# Fitting a helical minibinder to an SRPBCC family protein

The target is an SRPBCC family protein from Actinomycetes, possibly one domain of a longer chain. The binding site spans several beta strands and their neighboring loops, and it mixes nonpolar side chains with charged ones.

Target sequence: MNPDPYPGIHWPPGWGPDRCDSFVNHRRRTSASADTVFARLAAVEEWPKWQRAVDRTEVAEDLAVGSRFVVVSPPHTFDGIVGEFVPPSRFGWAAVGDQLSFYQSWLLLDEPGGGALVIFEEASRGLAALLHATGRAELTRGWLDTLPPEP

Starting binder, 71 residues: SRREEIEEAIDEIEEFFDDEEFDDEFPDELFDAAEELEDEFPEELSEEDKNIFYSGVAGLFFDLLDEAEAR

Predicted complex (target, then binder):
């Protein structure tokens, strides 16, 4: 059972949990700070090293809102675009591929006792989103699986 | 308001691409147009407003590509 969408996550106009073919959310507490998790997300060239679904990326510049990059995640190749970039708390990016497009939004909240709460949400459209929703949920968990555990 | 100006800029981009053929260069063309229009604002956008603008561009990007693929 997926939790309800988190109200603090931002979505592009016309996109979101109510206007997609598949919606996935994951929440995880980690001993890492929001700064540490954000730095990991911003290092798009390193994604293949820790998200097994990503074979490679092509990125030319340091990331900022509006930055463009390519993500190869078989069977898809995505044109990626940063839609939100608010260090250390918010990272959002759009991915467009054949038969699958999504917006993936992260909210990173430092905890008073140390570490952070990581909120991950992804809203997808396209035939692959409709046919492979369960596989997408499992694959997207990989974005969080290698985070350090709770303190 | 600045939000209305941003919405109007997004609409202007959309209208520019209504008549365009979508090809391999379309993603670059869309974001190039967005950057040019960002530079035309009378005052530099705050970081918050840049995030709103580019989130809108990302939403438009999806909508235009979905429409093209449906044809």
């Amino acid at each position: 059972m997926n939790p309800d969408p988190y109200p603090g996550i931002h979505w592009p106009p016309g996109w979101g949990p109510d206007r997609c073919d598949s919606f996935v959310n994951h929440r995880r507490r980690t001993s890492a700070s929001a700064d540490t998790v954000f730095a990991r997300l911003a290092a798009v060239e390193e994604w293949p090293k820790w998200q097994r679904a990503v074979d490679r990326t092509e990125v030319a510049e340091d990331l900022a809102v509006g930055s463009r990059f390519v993500v190869v995640s078989p069977p898809h190749t995505f044109d990626g675009i940063v839609g939100e970039f608010v260090p250390p708390s918010r990272f959002g990016w759009a991915a467009v591929g054949d038969q699958l497009s999504f917006y993936q939004s992260w909210l990173l909240l430092d905890e008073p006792g140390g570490g952070a709460l990581v909120i991950f949400e992804e809203a997808s459209r396209g035939l692959a989103a409709l046919l492979h929703a369960t596989g997408r949920a499992e694959l997207t968990r990989g974005w969080l699986d290698t985070l350090p555990p709770e303190p | 308001s600045r939000r209305e100006e941003i919405e109007e800029a997004i609409d202007e981009i959309e209208e520019f691409f209504d008549d365009e053929e979508f090809d391999d260069e379309f993603p670059d063309e869309l974001f190039d147009a967005a950057e040019e229009l960002e530079d035309e604002f009378p005052e530099e956008l705050s970081e918050e407003d840049k995030n709103i603008f580019y989130s809108g561009v990302a939403g438009l990007f999806f909508d235009l590509l979905d429409e093209a693929e449906a044809r």

The binder starts out docked through two helices. On helix 2, Asp28, Asp32 and Glu35 form salt bridges with the target's Arg68, while Phe31 rests against that arginine and the target's Ile81. Helix 3 runs across the target from Val65 and Phe85 to the area around Trp15 and Val96.

All structures and binding effects here come from computation, not experiment. Each trial makes one replacement in the incumbent, the best design so far, and is judged against it.

## 1. What does Phe61 to Leu do?

The binder's Phe61, on helix 3, lies against the target's Val96. Replacing it with leucine is predicted to boost binding greatly, and this design becomes the incumbent. Leu61 touches the same valine, so the contacts alone don't explain the gain. A smaller nonpolar side chain may settle there more easily than a rigid ring.

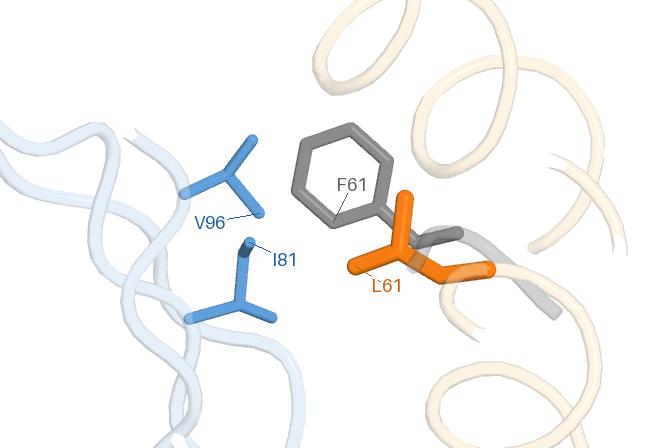
Binder Phe61 to Leu near target Ile81 and Val96, with the old side chain in gray, the new one in orange and target residues in blue. Each close-up shows one of several predicted models, with close polar atoms joined by dashes; the description keeps to bonds found in a majority of the models.

## 2. How does Phe62 to Leu fare?

Next along the helix, the binder's Phe62 nestles among the target's Trp15, Ala94, Phe102 and Tyr103. With leucine here, predicted binding is weaker. Leu62 reaches the same four residues, but probably covers this aromatic patch less fully. Contacts also change elsewhere: the binder's Asp63 gains links to target Trp15 and Arg125, while its Asp32 loses the salt bridge to target Arg68.

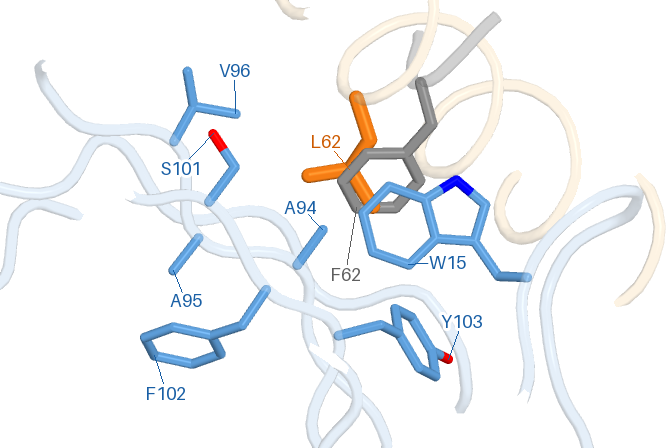
Binder Phe62 to Leu, with target residues including Trp15, Ala94, Phe102 and Tyr103.

## 3. What comes of Asn51 to Lys?

Early in helix 3, the binder's Asn51 touches the target's Val65 and hydrogen bonds to the backbone of its Phe85. Lysine is predicted to diminish binding sharply. No reliable docking arrangement emerges, so there are no new contacts to read. A long, charged side chain likely cannot reproduce the short amide's bond to the backbone.

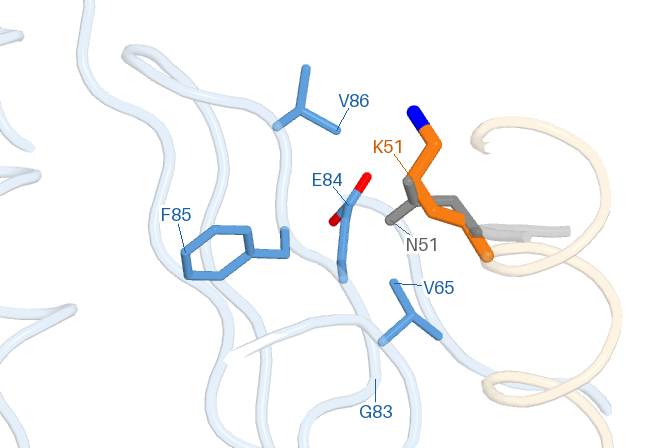
Binder Asn51 to Lys beside target Val65, Glu84 and Phe85.

## 4. What happens with Gly59 to Gln?

The binder's Gly59, midway along helix 3, only grazes the target's Pro12 and Pro13. Predicted binding is much weaker with glutamine, and the binder's placement becomes uncertain. Glycine has no side chain, so it may be letting the helix approach this loop more closely than a larger residue could.

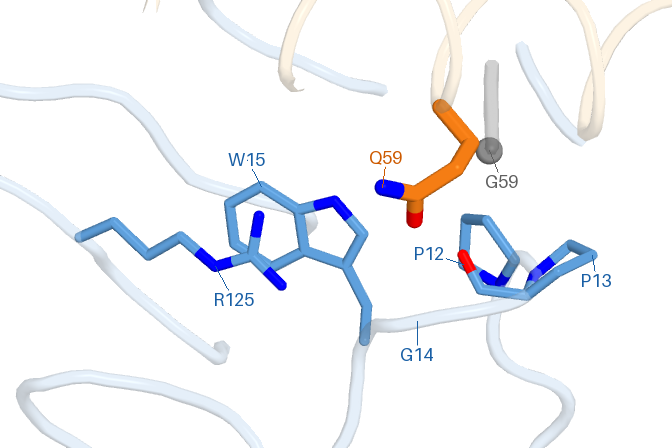
Binder Gly59 to Gln near target Pro12, Pro13 and Trp15.

## 5. How does Asn51 to Glu turn out?

This replacement puts a negative charge where the binder's Asn51 meets target Val65 and the Phe85 backbone. Predicted binding is far weaker, with no dependable pose. Since both charges fare badly, the likelier problem is losing the neutral amide, which can donate a hydrogen bond as well as accept one.

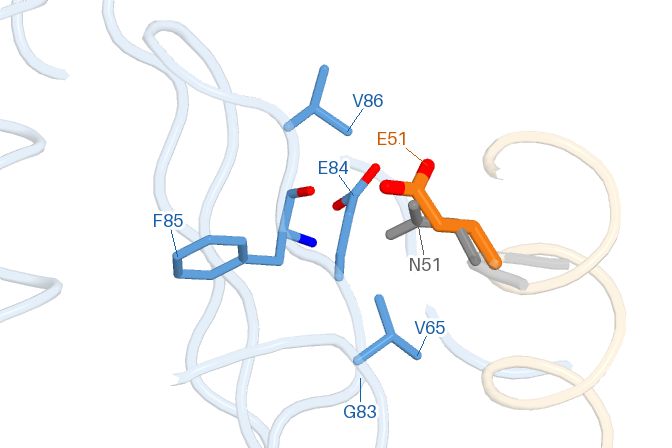
Binder Asn51 to Glu beside target Val65, Glu84 and Phe85.

## 6. What is the effect of Lys50 to Glu?

The binder's Lys50, on helix 3, just brushes the target's Val65. Reversing its charge is predicted to diminish binding. Glu50 makes no lasting contact with the target, and the binder's Pro27 loses touch with target Val96. So faint an original contact explains little, though adding negative charge to an already acidic binder may be unfavorable.

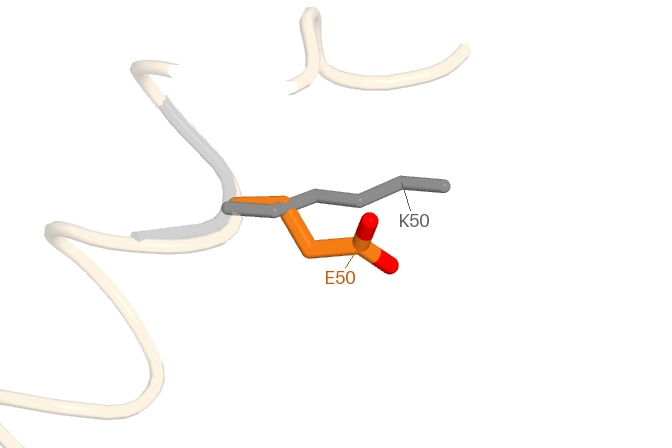
Binder Lys50 to Glu, with the old binder laid onto the new pose and no target residue close enough to draw.

## 7. Where does Asp63 to Arg lead?

In the incumbent, Asp63 on helix 3 forms a salt bridge with the target's Arg19. Predicted binding is about the same with arginine, so the incumbent stays. Arg63 has no steady partner on the target. The lost bridge evidently contributes little, as is common for charge pairs exposed to water.

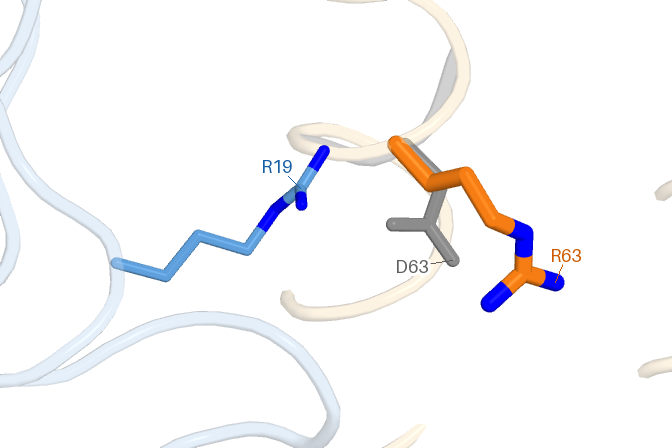
Binder Asp63 to Arg near target Arg19.

## 8. What does Gly59 to Asn do?

Asparagine brings a short polar side chain to where the binder's Gly59 skims target Pro12 and Pro13. The replacement is predicted to diminish binding severely, and the binder finds no convincing position. Shortening the amide is no help compared with glutamine, which suggests there is little room beside the prolines.

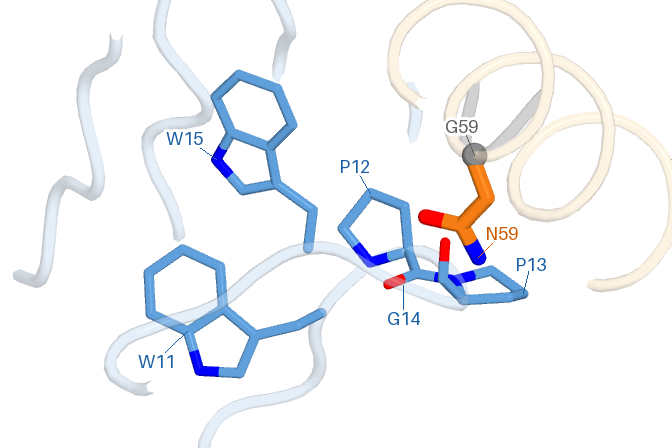
Binder Gly59 to Asn, with the variant laid onto the earlier design's pose near target Trp11, Pro12, Pro13 and Trp15.

## 9. How does Lys50 to Phe fare?

Here an aromatic ring replaces the binder's Lys50, which lightly touches target Val65. Predicted binding is much weaker, and the complex cannot be modelled with confidence. That leaves the cause unclear. Both this replacement and glutamate remove a flexible, positive side chain, and the rigid ring may also be awkward to accommodate.

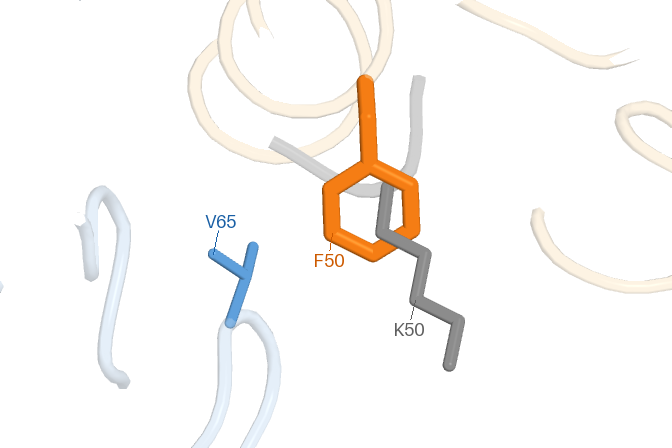
Binder Lys50 to Phe near target Val65.

## 10. What comes of Ala58 to Val?

The binder's Ala58, on helix 3, sits against the target's Pro12. Valine is predicted to boost binding, and it joins Leu61 in the new incumbent. Val58 keeps the proline contact and also reaches target Tyr103, so its extra methyl groups probably fill a small nonpolar gap. The gain comes even though the binder's Pro27 and Leu61 both lose contact with target Val96.

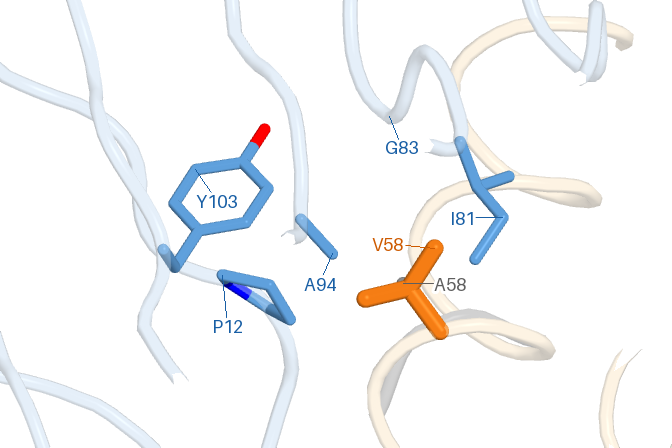
Binder Ala58 to Val, with target residues including Pro12, Ala94 and Tyr103.

## 11. What happens with Glu35 to Trp?

Glu35 is one of the acidic residues on the binder's helix 2 that pair with target Arg68. Tryptophan leaves predicted binding essentially unchanged and is not carried forward. Trp35 finds no stable contact with the target. The binder's Asp28 and Asp32 remain to engage the arginine, which may make this bridge dispensable.

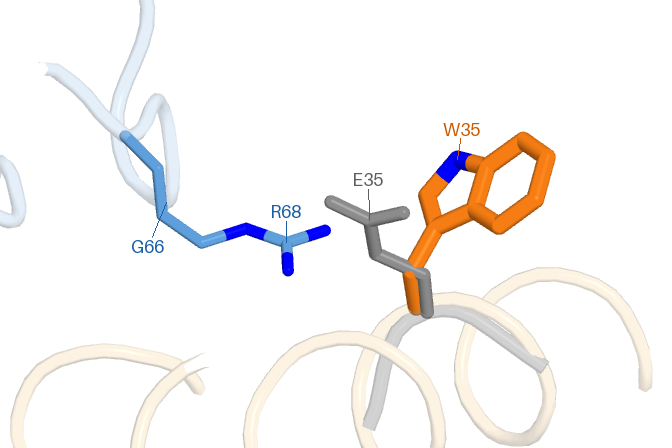
Binder Glu35 to Trp near target Gly66 and Arg68.

## 12. How does Gly59 to Arg turn out?

Arginine is long, flexible and positive, whereas the binder's Gly59 offers only backbone to target Pro12 and Pro13. Predicted binding is weaker, though the drop is smaller than the amides caused in the previous incumbent. Arg59 lies against target Pro13, and the binder's Leu61 regains target Val96. Arginine may bend partly out of the tight space, easing the crowding without removing it.

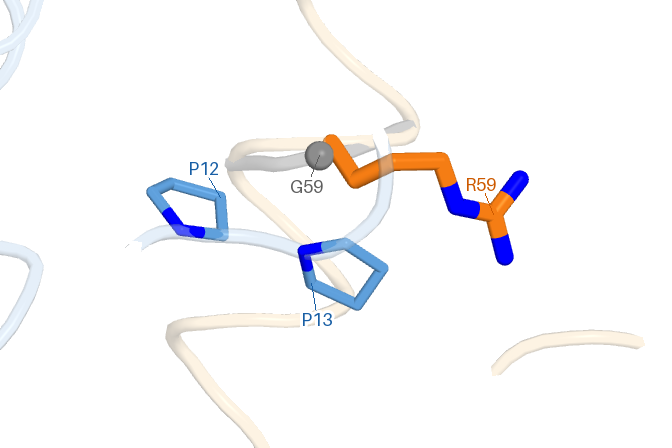
Binder Gly59 to Arg beside target Pro12 and Pro13.

## 13. What is the effect of Asn51 to Asp?

Aspartate nearly matches the shape of the binder's Asn51, which contacts target Val65 and bonds to the Phe85 backbone. The replacement is predicted to diminish binding drastically, leaving no trustworthy pose. Size is therefore unlikely to be the whole issue at this position. Aspartate lacks the amide's hydrogen bond donor and would bring a negative charge near target Glu84.

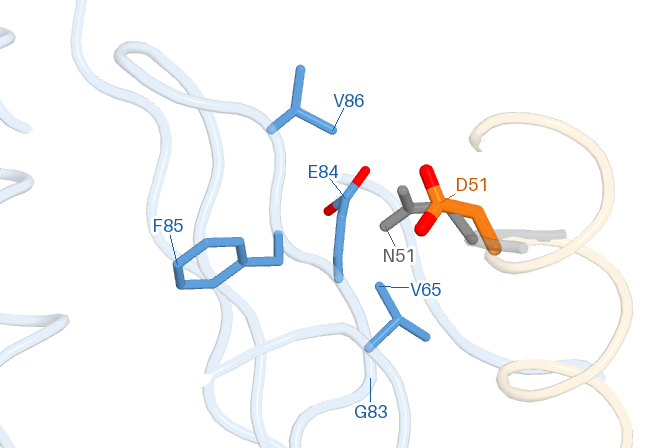
Binder Asn51 to Asp beside target Val65, Glu84 and Phe85.

## 14. Where does Phe16 to Ile lead?

The binder's Phe16 belongs to helix 1 and has no consistent contact with the target. With isoleucine, predicted binding is stronger, and this design becomes the incumbent. Ile16 also stays clear of the target, but the binder's Phe62 picks up target Val96 and Ser101, while its Leu65 lets go of Val96. The effect is presumably indirect, perhaps a change in how the binder's helices fit together.

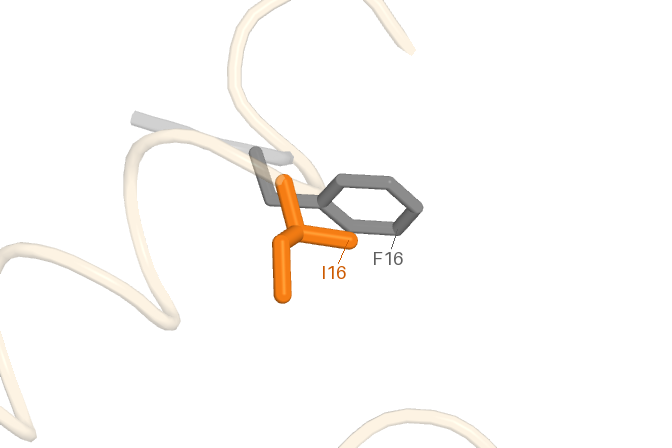
Binder Phe16 to Ile, with no target residue close enough to draw.

## 15. What does Lys50 to Arg do?

This replacement keeps the positive charge of the binder's Lys50, at the fringe of target Val65. Predicted binding holds about level, and the incumbent is retained. Arg50 leans more firmly on the valine, to no clear benefit. Set beside glutamate and phenylalanine, the result suggests that a long, positive side chain matters more here than the contact does.

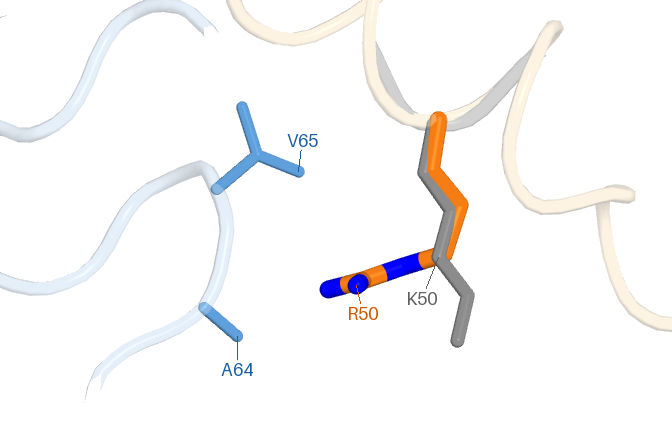
Binder Lys50 to Arg near target Ala64 and Val65.

## 16. How does Tyr54 to Ile fare?

The binder's Tyr54, on helix 3, covers the target's Val65 and Gly66. Switching to isoleucine is predicted to diminish binding. Ile54 touches both residues, but the binder's Asn51 loses target Glu84, and its Phe62 trades target Val96 and Ser101 for Tyr103. A flat ring probably suits the backbone exposed at a glycine better than a branched side chain does.

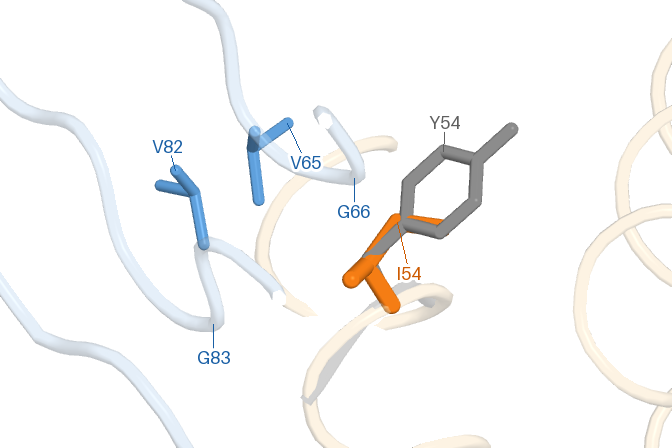
Binder Tyr54 to Ile, with target residues including Val65 and Gly66.

## 17. What comes of Asp66 to Pro?

Late in helix 3, the binder's Asp66 makes a salt bridge with the target's Arg125. Predicted binding is weaker with proline. The bridge disappears with nothing in its place, and the binder's Phe62 again moves from target Val96 and Ser101 to Tyr103. Proline also tends to disrupt helices, so the cost could come from the lost charge pair, a strained backbone or both.

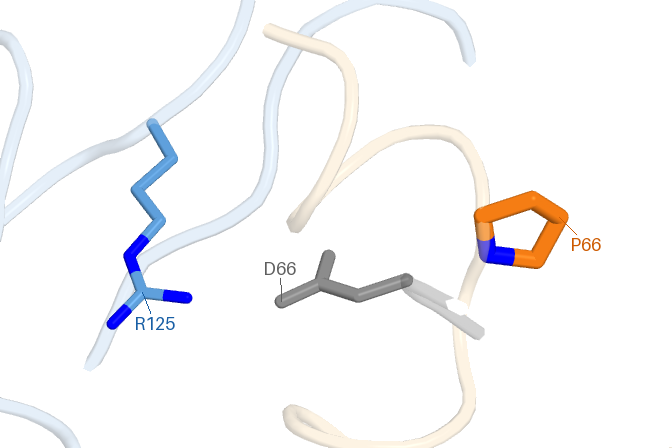
Binder Asp66 to Pro near target Arg125.

## 18. What happens with Gly59 to Trp?

The largest side chain goes where the binder's Gly59 makes glancing contact with target Pro12 and Pro13. It is predicted to diminish binding greatly. Trp59 does press on both prolines, but the binder shifts: its Val58 loses target Pro12 and Tyr103, and its Asn51 loses target Glu84. The ring seems to win its contacts by displacing the helix, consistent with a position short of room.

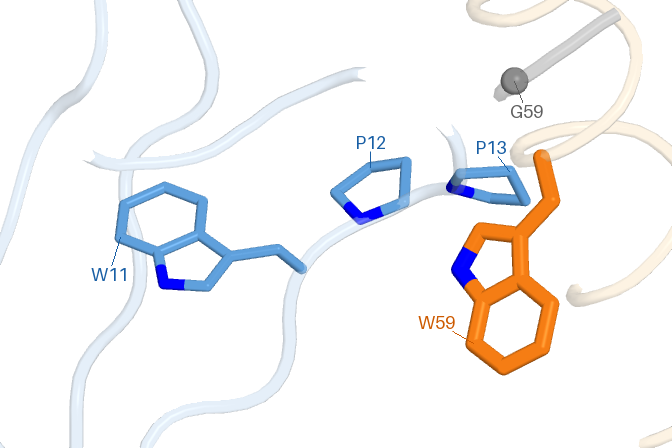
Binder Gly59 to Trp beside target Trp11, Pro12 and Pro13.

## What does this target want from a binder?

The best design overall comes from trial 14 and carries Phe61 to Leu, Ala58 to Val and Phe16 to Ile. Its predicted binding is far stronger than the starting binder's, and its interface is modelled with confidence.

Final binder: SRREEIEEAIDEIEEIFDDEEFDDEFPDELFDAAEELEDEFPEELSEEDKNIFYSGVVGLLFDLLDEAEAR

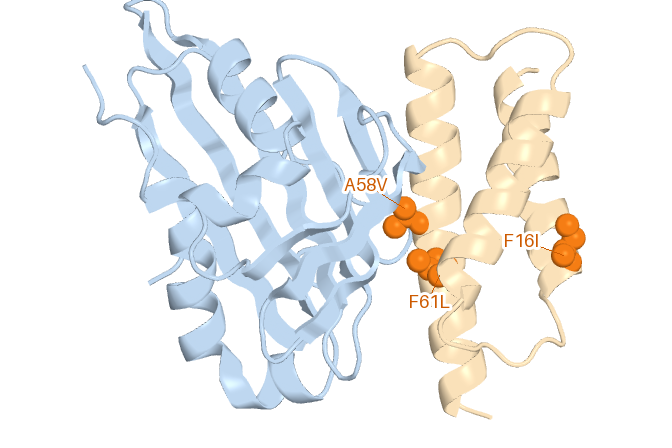
The whole final complex, with the target in pale blue, the binder in pale orange and side chains that differ from the start as orange spheres.

The predictions favor a closely fitted helix 3. On the binder, they favor Asn51 for its neutral amide at the target's Phe85 backbone, aromatic Tyr54 over target Val65 and Gly66, and compact Val58 against target Pro12 and Tyr103. The binder's Phe62 does better than leucine in the patch around target Trp15, Ala94, Val96 and Ser101. Leucine at binder position 61 and isoleucine at 16 are preferred to phenylalanine, though neither keeps a steady target contact in the final model.

Among charged binder positions, the predictions favor lysine or arginine at 50, and aspartate over proline at 66, opposite target Arg125. The salt bridges from binder Glu35 and Asp63 each appear expendable. The binder's Asp28, Phe31 and Asp32 gather around target Arg68 in the final model, but no trial tests them directly.

Above all, the predictions argue against a charge at binder position 51, a phenylalanine at 50, and giving up the glycine at 59, where every side chain tried is expected to weaken binding.